Mutating a minibinder against a DUF5659 protein

The target is a DUF5659 domain-containing protein from Clostridiaceae.

Target sequence: MYGDFDSPVIKNFKNLYDEGYRCILYEVDKRDNLFTVHLKNFQNEDTRMFKCNPDEGAVLQNYIDRLS

Starting binder sequence: SLKIVLDFPEVNIWVVIDFDDEKVRIELPGGGMEYDYKVTSQEFLKERLMILLMDNGYSFESSEEIAKMVLKIVKEVIKEVEKENQ

Predicted structure:
């Protein structure tokens, strides 16, 4: 209703963040207008990557900025 | 907030360094990237920036030279600014 529900991508990020993953790089591809998010868990050196659309990317970036 | 903009017009790269958020944003015609400069390795950044440069039509060799140059200058600027704030 009010744009406050998390997409599956945002929920996945929150779970990874709670597991110790931190965003190390955002990429934007202007050809398909997709965001690529790179995460690393600094305890075990595991990395994750996923793509999201611009709306998801903007919400995610704002969420990450508030965690800082 | 403190931000520094670096312009590399010969290679169409524009960089913003945000010292409050400790982030760097690099913009190219075909895309961009943003990273936390305290935690993201220079080797990883070089690899990702080279991909953006090759997508913009640069050769492998030119992409490596440009990526190394840009990332080195950004790192030196950050180092200089952090020393001045001590």
């Amino acid at each position: 209703m009010y744009g406050d529900f998390d997409s599956p991508v945002i929920k996945n990020f929150k779970n990874l963040y709670d597991e110790g993953y931190r965003c190390i790089l955002y990429e934007v591809d202007k050809r398909d207008n997709l965001f690529t998010v790179h995460l690393k868990n600094f305890q075990n050196e595991d990395t994750r990557m996923f793509k999201c659309n611009p709306d998801e990317g903007a919400v995610l970036q704002n969420y990450i900025d508030r965690l800082s | 907030s403190l931000k520094i903009v670096l312009d590399f017009p010969e290679v169409n790269i524009w960089v913003v360094i945000d010292f409050d958020d400790e982030k760097v944003r690099i913009e190219l015609p075909g895309g961009g990237m943003e990273y936390d400069y305290k935690v993201t390795s220079q080797e990883f950044l070089k690899e990702r920036l080279m991909i953006l440069l090759m997508d913009n039509g640069y050769s492998f060799e030119s992409s490596e030279e440009i990526a190394k140059m840009v990332l080195k200058i950004v790192k030196e600027v950050i180092k200089e600014v952090e020393k001045e704030n001590q």

All structures and binding outcomes here are computer predictions, not measurements.

The outcome of the binder mutations Phe44Val/Arg48Thr is a predicted loss of binding relative to the starting design. Both lie in the first helix, which gives up an aromatic ring and a positive charge. Neither design can be placed reliably on the target, so contacts cannot explain the difference. The starting design remains the running best.

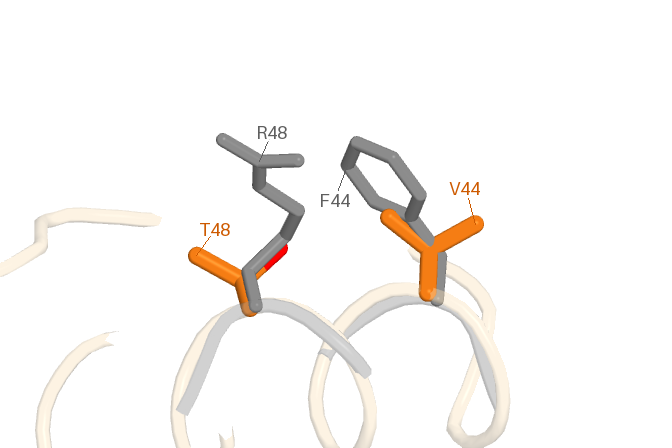
Phe44Val/Arg48Thr, with the old binder overlaid on the new pose; old side chains are gray, new ones orange and target residues blue, though none is near enough to appear here. Throughout, dashed lines are the polar contacts of just the one model drawn; the text follows the consensus of the predictions, so the two can differ.

All told, the Gly31Leu/Glu34Asn mutant is predicted to bind the target more weakly. It adds bulk at one point in the binder's fourth strand and removes a negative charge at another. With no dependable model of the complex, the cause is unclear, and the pair is set aside.

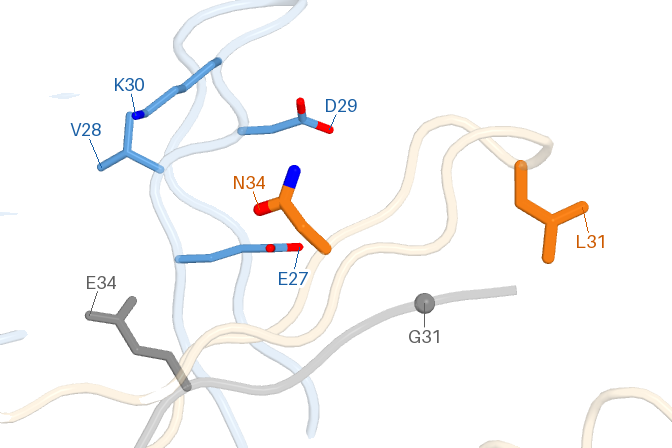
Gly31Leu/Glu34Asn near target Glu27, Val28, Asp29 and Lys30, with the old binder overlaid on the new pose.

The Leu28Met/Thr40Lys mutant should, by the prediction, bind less tightly than the running best. A branched side chain in the binder's third strand becomes a flexible one, and a small hydroxyl-bearing loop residue becomes long and positive. The binding geometry is still uncertain and offers no explanation. Neither mutation is kept.

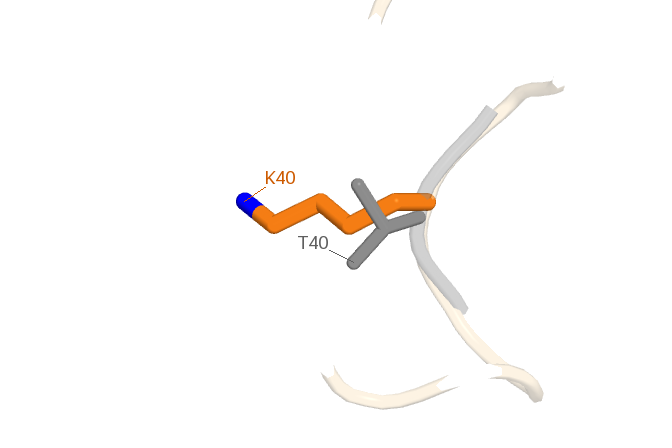
Thr40Lys, with the old binder overlaid on the new pose and no target residue close enough to draw.

It would seem that Phe44Lys/Ile66Gly leaves predicted affinity lower. Each of the binder's first two helices loses a hydrophobic side chain. Glycine tends to destabilize helices, so the fold may suffer, but there is no trustworthy complex against which to check this idea. The starting design stands.

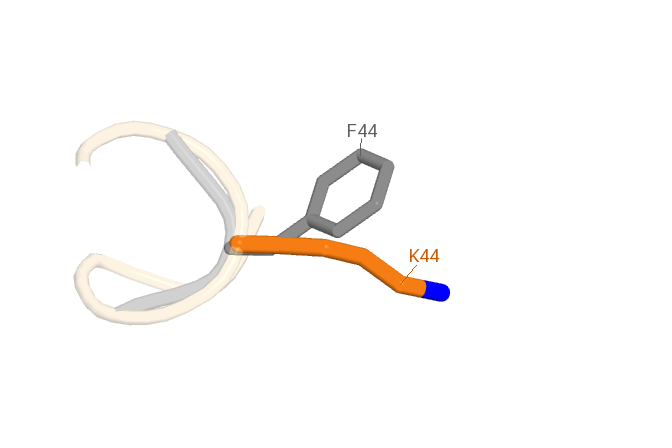
Phe44Lys, with the old binder overlaid on the new pose and no target residue within drawing range.

Predicted affinity for the Asp21Lys mutant goes up. The binder now takes a well-defined position on the target, with Lys21, in a loop, forming a salt bridge to Asp65 on a target helix. Reversing the charge plausibly turns repulsion from this acidic spot into attraction. The mutant becomes the running best.

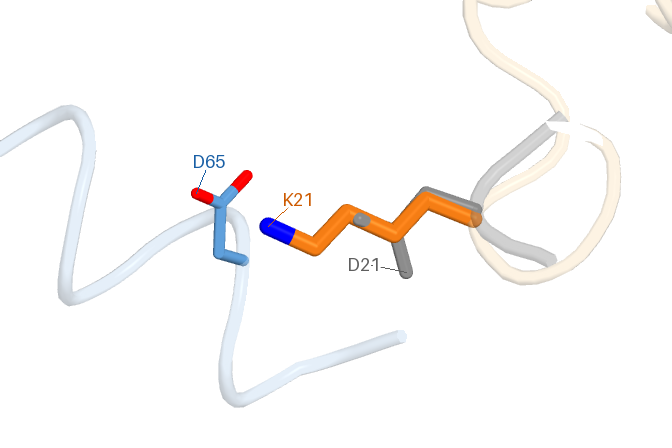
Asp21Lys on the binder, shown with target Asp65.

The outcome of Lys23Arg/Glu34Asn is a large gain in predicted binding. In the binder's fourth strand, Glu34 hydrogen-bonds to target Gln61 but sits close to the similarly charged Asp65. Asn34 loses both interactions, keeps the backbone pairing and packing with target Tyr26, and adds a further hydrogen bond to that residue. Binder Asp36 also begins to pair its backbone with target Ile24.

In the third strand, Arg23 only grazes the target at Cys23 through Tyr26, Ile64 and Ser68, and the salt bridges from binder Lys23 and Lys21 to target Asp65 disappear. Reduced repulsion and longer strand pairing may outweigh those losses, though neither mutation can be credited alone. Both are carried forward.

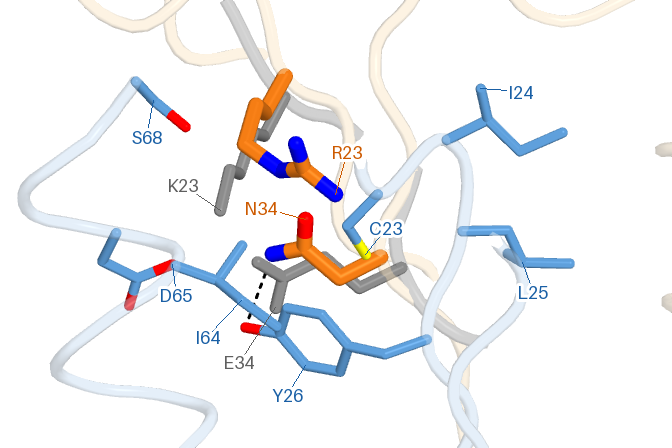
Lys23Arg/Glu34Asn with target Cys23 through Tyr26, Ile64, Asp65 and Ser68.

All told, the Asp55Lys mutant is expected to bind more strongly. Asp55, in the binder's first helix, rests against target Arg31 and makes a backbone hydrogen bond to it, but also brings a negative charge near target Asp29. Lys55 instead forms salt bridges with target Asp29 and Asp32, while binder Asn56 gains a hydrogen bond to Arg31. A positive side chain appears to suit this acidic pair, and Lys55 joins the running best.

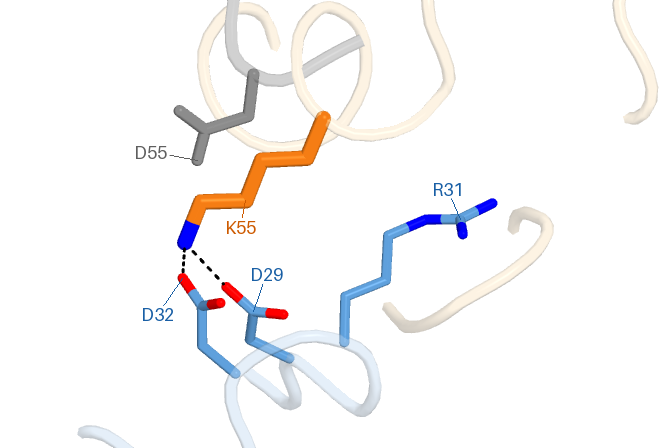
Asp55Lys with target Asp29, Arg31 and Asp32.

The Arg23Lys/Arg48Leu mutant should, as modelled, bind far less tightly than the running best. Before the change, binder Arg23 hydrogen-bonds to the backbone of target Cys23, and Arg48 lies against target Leu25 and Glu27, forming a salt bridge with the latter. Afterward, no reliable complex emerges. Leucine cannot supply the salt bridge, which may explain part of the loss, but the change at position 23 could also contribute. Both arginines stay.

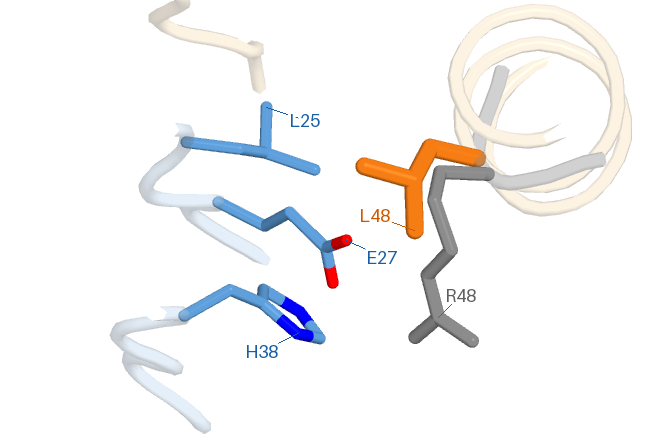
Arg48Leu with target Leu25, Glu27 and His38, the mutant overlaid on the earlier design's pose.

It would seem that Met33Val leaves predicted affinity about where it was. Met33, in the binder's fourth strand, touches target Leu25 and Glu27, whereas the shorter valine reaches only Glu27. The extra reach of methionine apparently adds little, or is offset by valine's preference for strands. The running best keeps Met33.

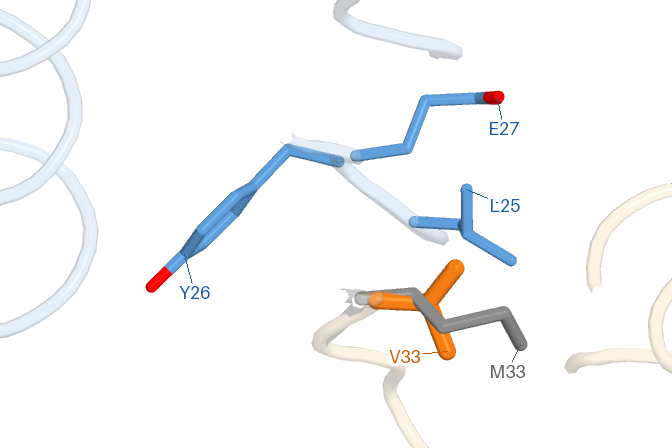
Met33Val with target Leu25, Tyr26 and Glu27.

Predicted affinity for the Arg48Gln mutant goes down. Glutamine still meets target Leu25 but loses both the packing and the salt bridge with target Glu27, against which binder Leu52 now settles. Because this mutation comes alone, it suggests more directly that the first helix benefits from a positive charge opposite Glu27. Arg48 is retained.

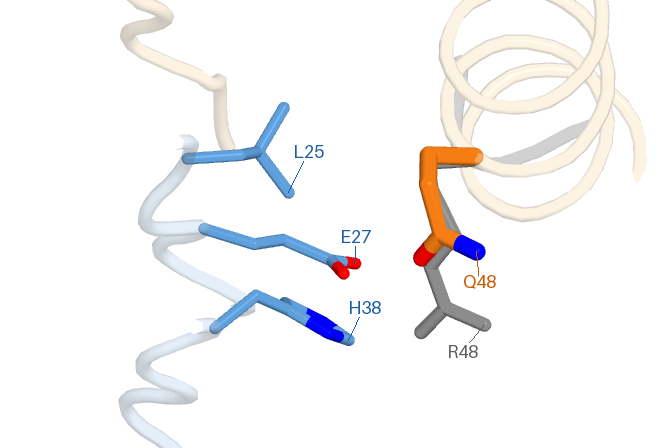
Arg48Gln with target Leu25, Glu27 and His38.

The outcome of Asn34Tyr is a large loss of predicted binding. The tyrosine lies against target Cys23, Tyr26 and Ile64 and hydrogen-bonds to Asp65, which also gains a salt bridge from binder Arg25. However, the hydrogen bonds between position 34 and target Tyr26 are gone, including the backbone pairing. The bulky ring probably disturbs the alignment of the strands, a cost that the new contacts do not repay. Asn34 stays.

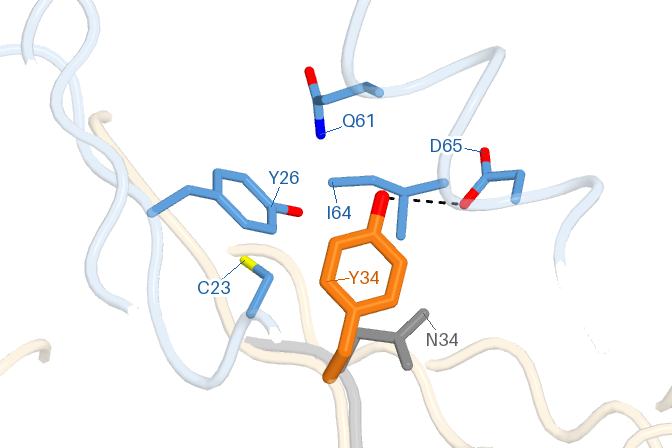
Asn34Tyr with target Cys23, Tyr26, Gln61, Ile64 and Asp65, the old binder overlaid on the new pose.

All told, the Val39Asp mutant is computed to bind much more weakly. Val39, in a binder loop, covers target Ile24 and Phe42, and with aspartate there the binder has no convincing placement. A carboxylate would have to shed water to sit on this hydrophobic patch, a likely reason for the loss. The mutation is dropped.

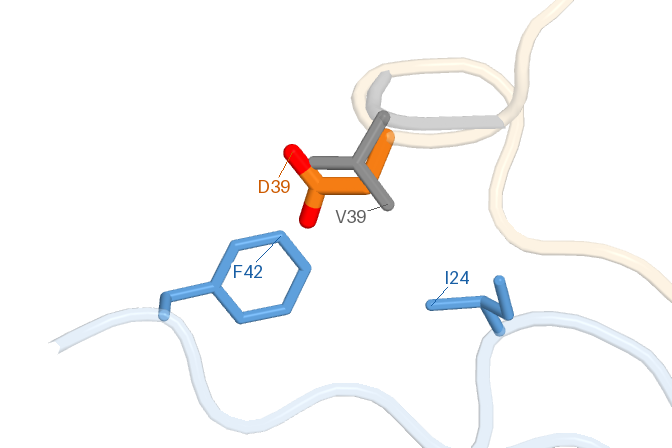
Val39Asp with target Ile24 and Phe42, the mutant overlaid on the earlier design's pose.

The Tyr35Glu/Lys55Asn mutant is expected to bind far less tightly than the running best. It puts a negative charge where the binder's fourth strand rests on target Leu25, and removes the positive charge that pairs with target Asp29 and Asp32. The complex can no longer be modelled with confidence. Either change could be responsible, and neither is adopted.

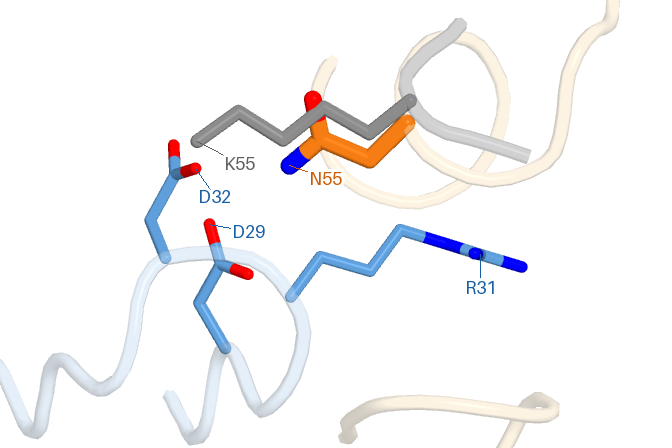
Lys55Asn with target Asp29, Arg31 and Asp32, the mutant overlaid on the earlier design's pose.

It would seem that Lys21Thr/Arg48Asn leaves computed affinity lower. Binder Thr21 touches target Ser68 as the lysine does, and Asn48 preserves the packing against target Leu25 and Glu27. What disappears is the salt bridge to Glu27. This agrees with Arg48Gln in pointing to charge, although an effect at position 21 cannot be excluded. The running best is unchanged.

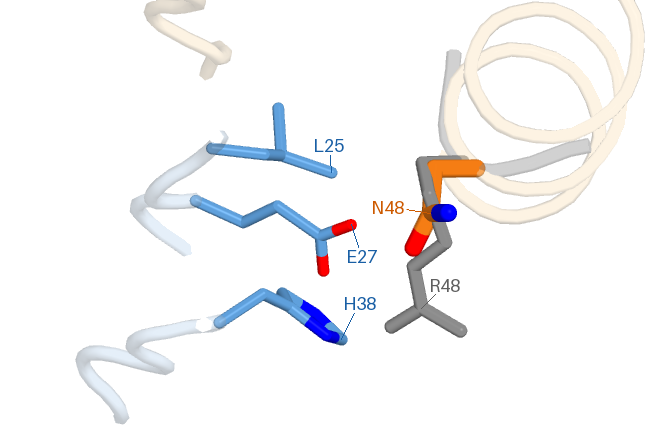
Arg48Asn with target Leu25, Glu27 and His38.

Predicted affinity for the Gly32Glu/Asn56Glu mutant goes up. In the binder's fourth strand, Glu32 keeps glycine's backbone pairing with target Val28, while its side chain adds packing against Val28 and a hydrogen bond to target Gln61. In the first helix, Glu56 replaces a hydrogen bond to target Arg31 with a salt bridge. Both changes look chemically favorable, but their shares of the gain are not separated. The pair enters the running best.

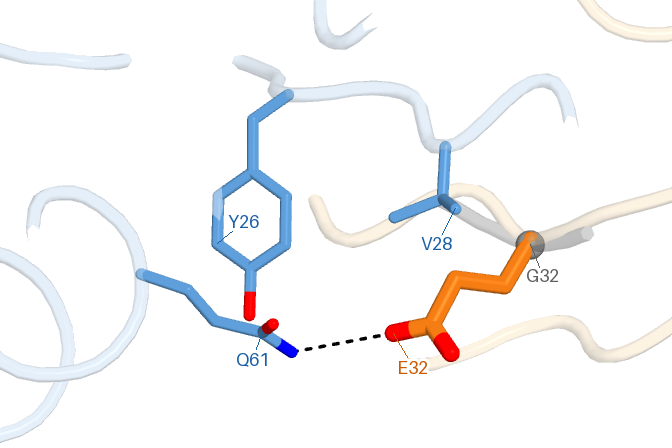
Gly32Glu with target Tyr26, Val28 and Gln61.

The outcome of Val39Ala/Glu56Ser is no real change in predicted binding. Binder Ala39 still reaches target Ile24 and Phe42, whereas Ser56 loses the salt bridge to target Arg31 and makes no lasting contact. Unless the two effects cancel, a small nonpolar residue suffices at position 39 and the bridge from position 56 is dispensable. Val39 and Glu56 remain.

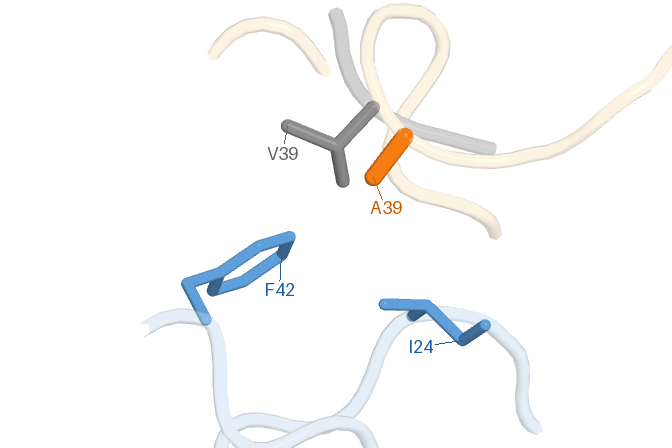
Val39Ala with target Ile24 and Phe42.

All told, the Arg48Asp mutant is predicted to bind far more weakly. A short acid replaces the binder arginine that lies on target Leu25 and pairs with Glu27, and no dependable binding geometry survives. The single mutations here form a sensible series: neutral glutamine forfeits an attraction, while aspartate presumably adds repulsion from Glu27 and costs more. Arg48 is kept.

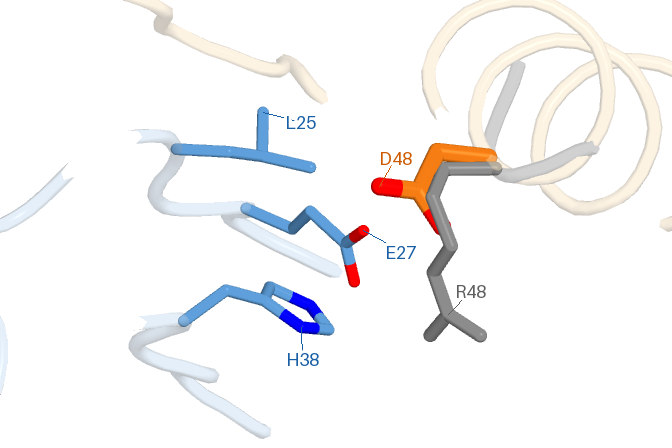
Arg48Asp with target Leu25, Glu27 and His38, the mutant overlaid on the earlier design's pose.

The Tyr35Arg mutant should, by the prediction, bind much less tightly than the running best. Arginine still contacts target Leu25, and binder Phe44 gains a contact with target Ile24. Yet binder Asp36 loses its backbone pairing with Ile24, and Lys21 and Arg23 lose their hydrogen bonds to the backbones of target Asp65 and Cys23, respectively. The aromatic ring may help seat this whole end of the interface, and Tyr35 stays.

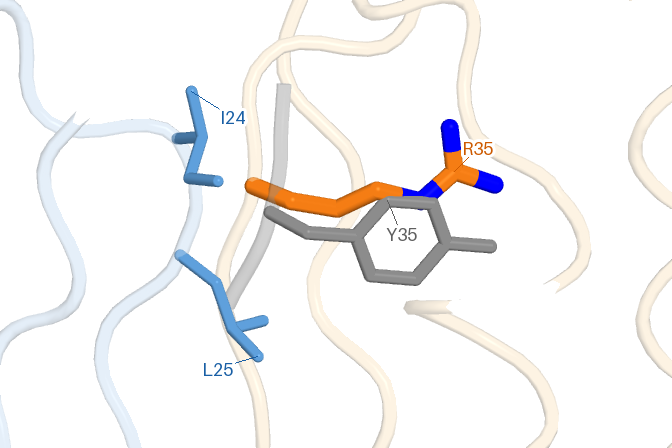
Tyr35Arg with target Ile24 and Leu25.

It would seem that Asp36Leu/Val39Ser leaves modelled affinity essentially unchanged. In the binder's fourth strand, Leu36 keeps the backbone pairing with target Ile24 and adds packing against it. Ser39 lets go of Ile24 but still touches target Phe42, and binder Arg23 gains a hydrogen bond to target Ser68. Leucine may be covering the surface that valine vacates. Neither mutation is carried forward.

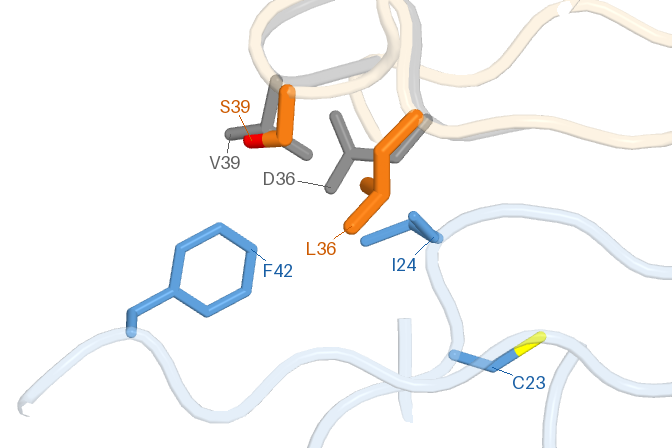
Asp36Leu/Val39Ser with target Cys23, Ile24 and Phe42.

The best design overall is Asp21Lys/Lys23Arg/Gly32Glu/Glu34Asn/Asp55Lys/Asn56Glu. It has a confidently modelled interface and is predicted to bind far better than the starting design.

Final binder sequence: SLKIVLDFPEVNIWVVIDFDKERVRIELPGGEMNYDYKVTSQEFLKERLMILLMKEGYSFESSEEIAKMVLKIVKEVIKEVEKENQ

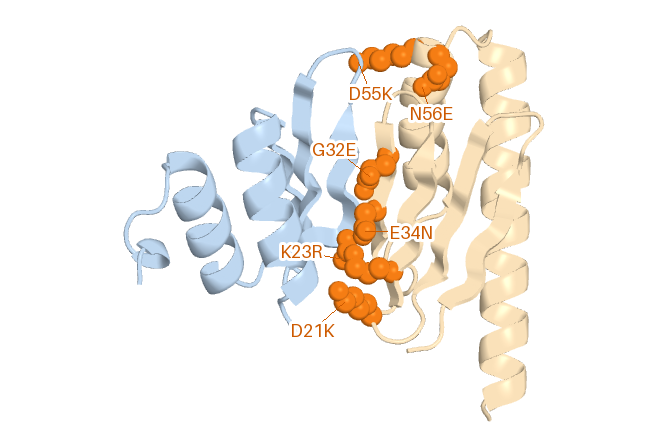
The whole final complex, with the target pale blue, the binder pale orange and side chains that differ from the start as orange spheres.

The predictions favor a binder that lays a strand alongside the target's own, with the backbones of binder Gly30, Glu32, Asn34 and Asp36 pairing with target Lys30, Val28, Tyr26 and Ile24, respectively. The favored side chains are a compact, neutral hydrogen-bonding residue at 34, an aromatic ring at 35 against target Leu25, and probably a glutamate at 32 reaching target Gln61. Position 39 suits a small, uncharged residue over target Ile24 and Phe42, while positions 33, 36 and 56 appear more forgiving.

Around this strand, the predictions favor positive charges facing the target's acids: Arg48 at Glu27, Lys55 at Asp29 and Asp32, and Lys21 near Asp65, although in the final model Lys21 bonds to that residue's backbone. Binder Arg23 holds the backbone of target Cys23, and Phe44 adds packing against target Leu25 and His38. The changes to avoid are a neutral or acidic residue at 48, an acid at 21, 39 or 55, a charged replacement for Tyr35, and a bulky ring at 34 that wins side-chain contacts at the expense of backbone pairing.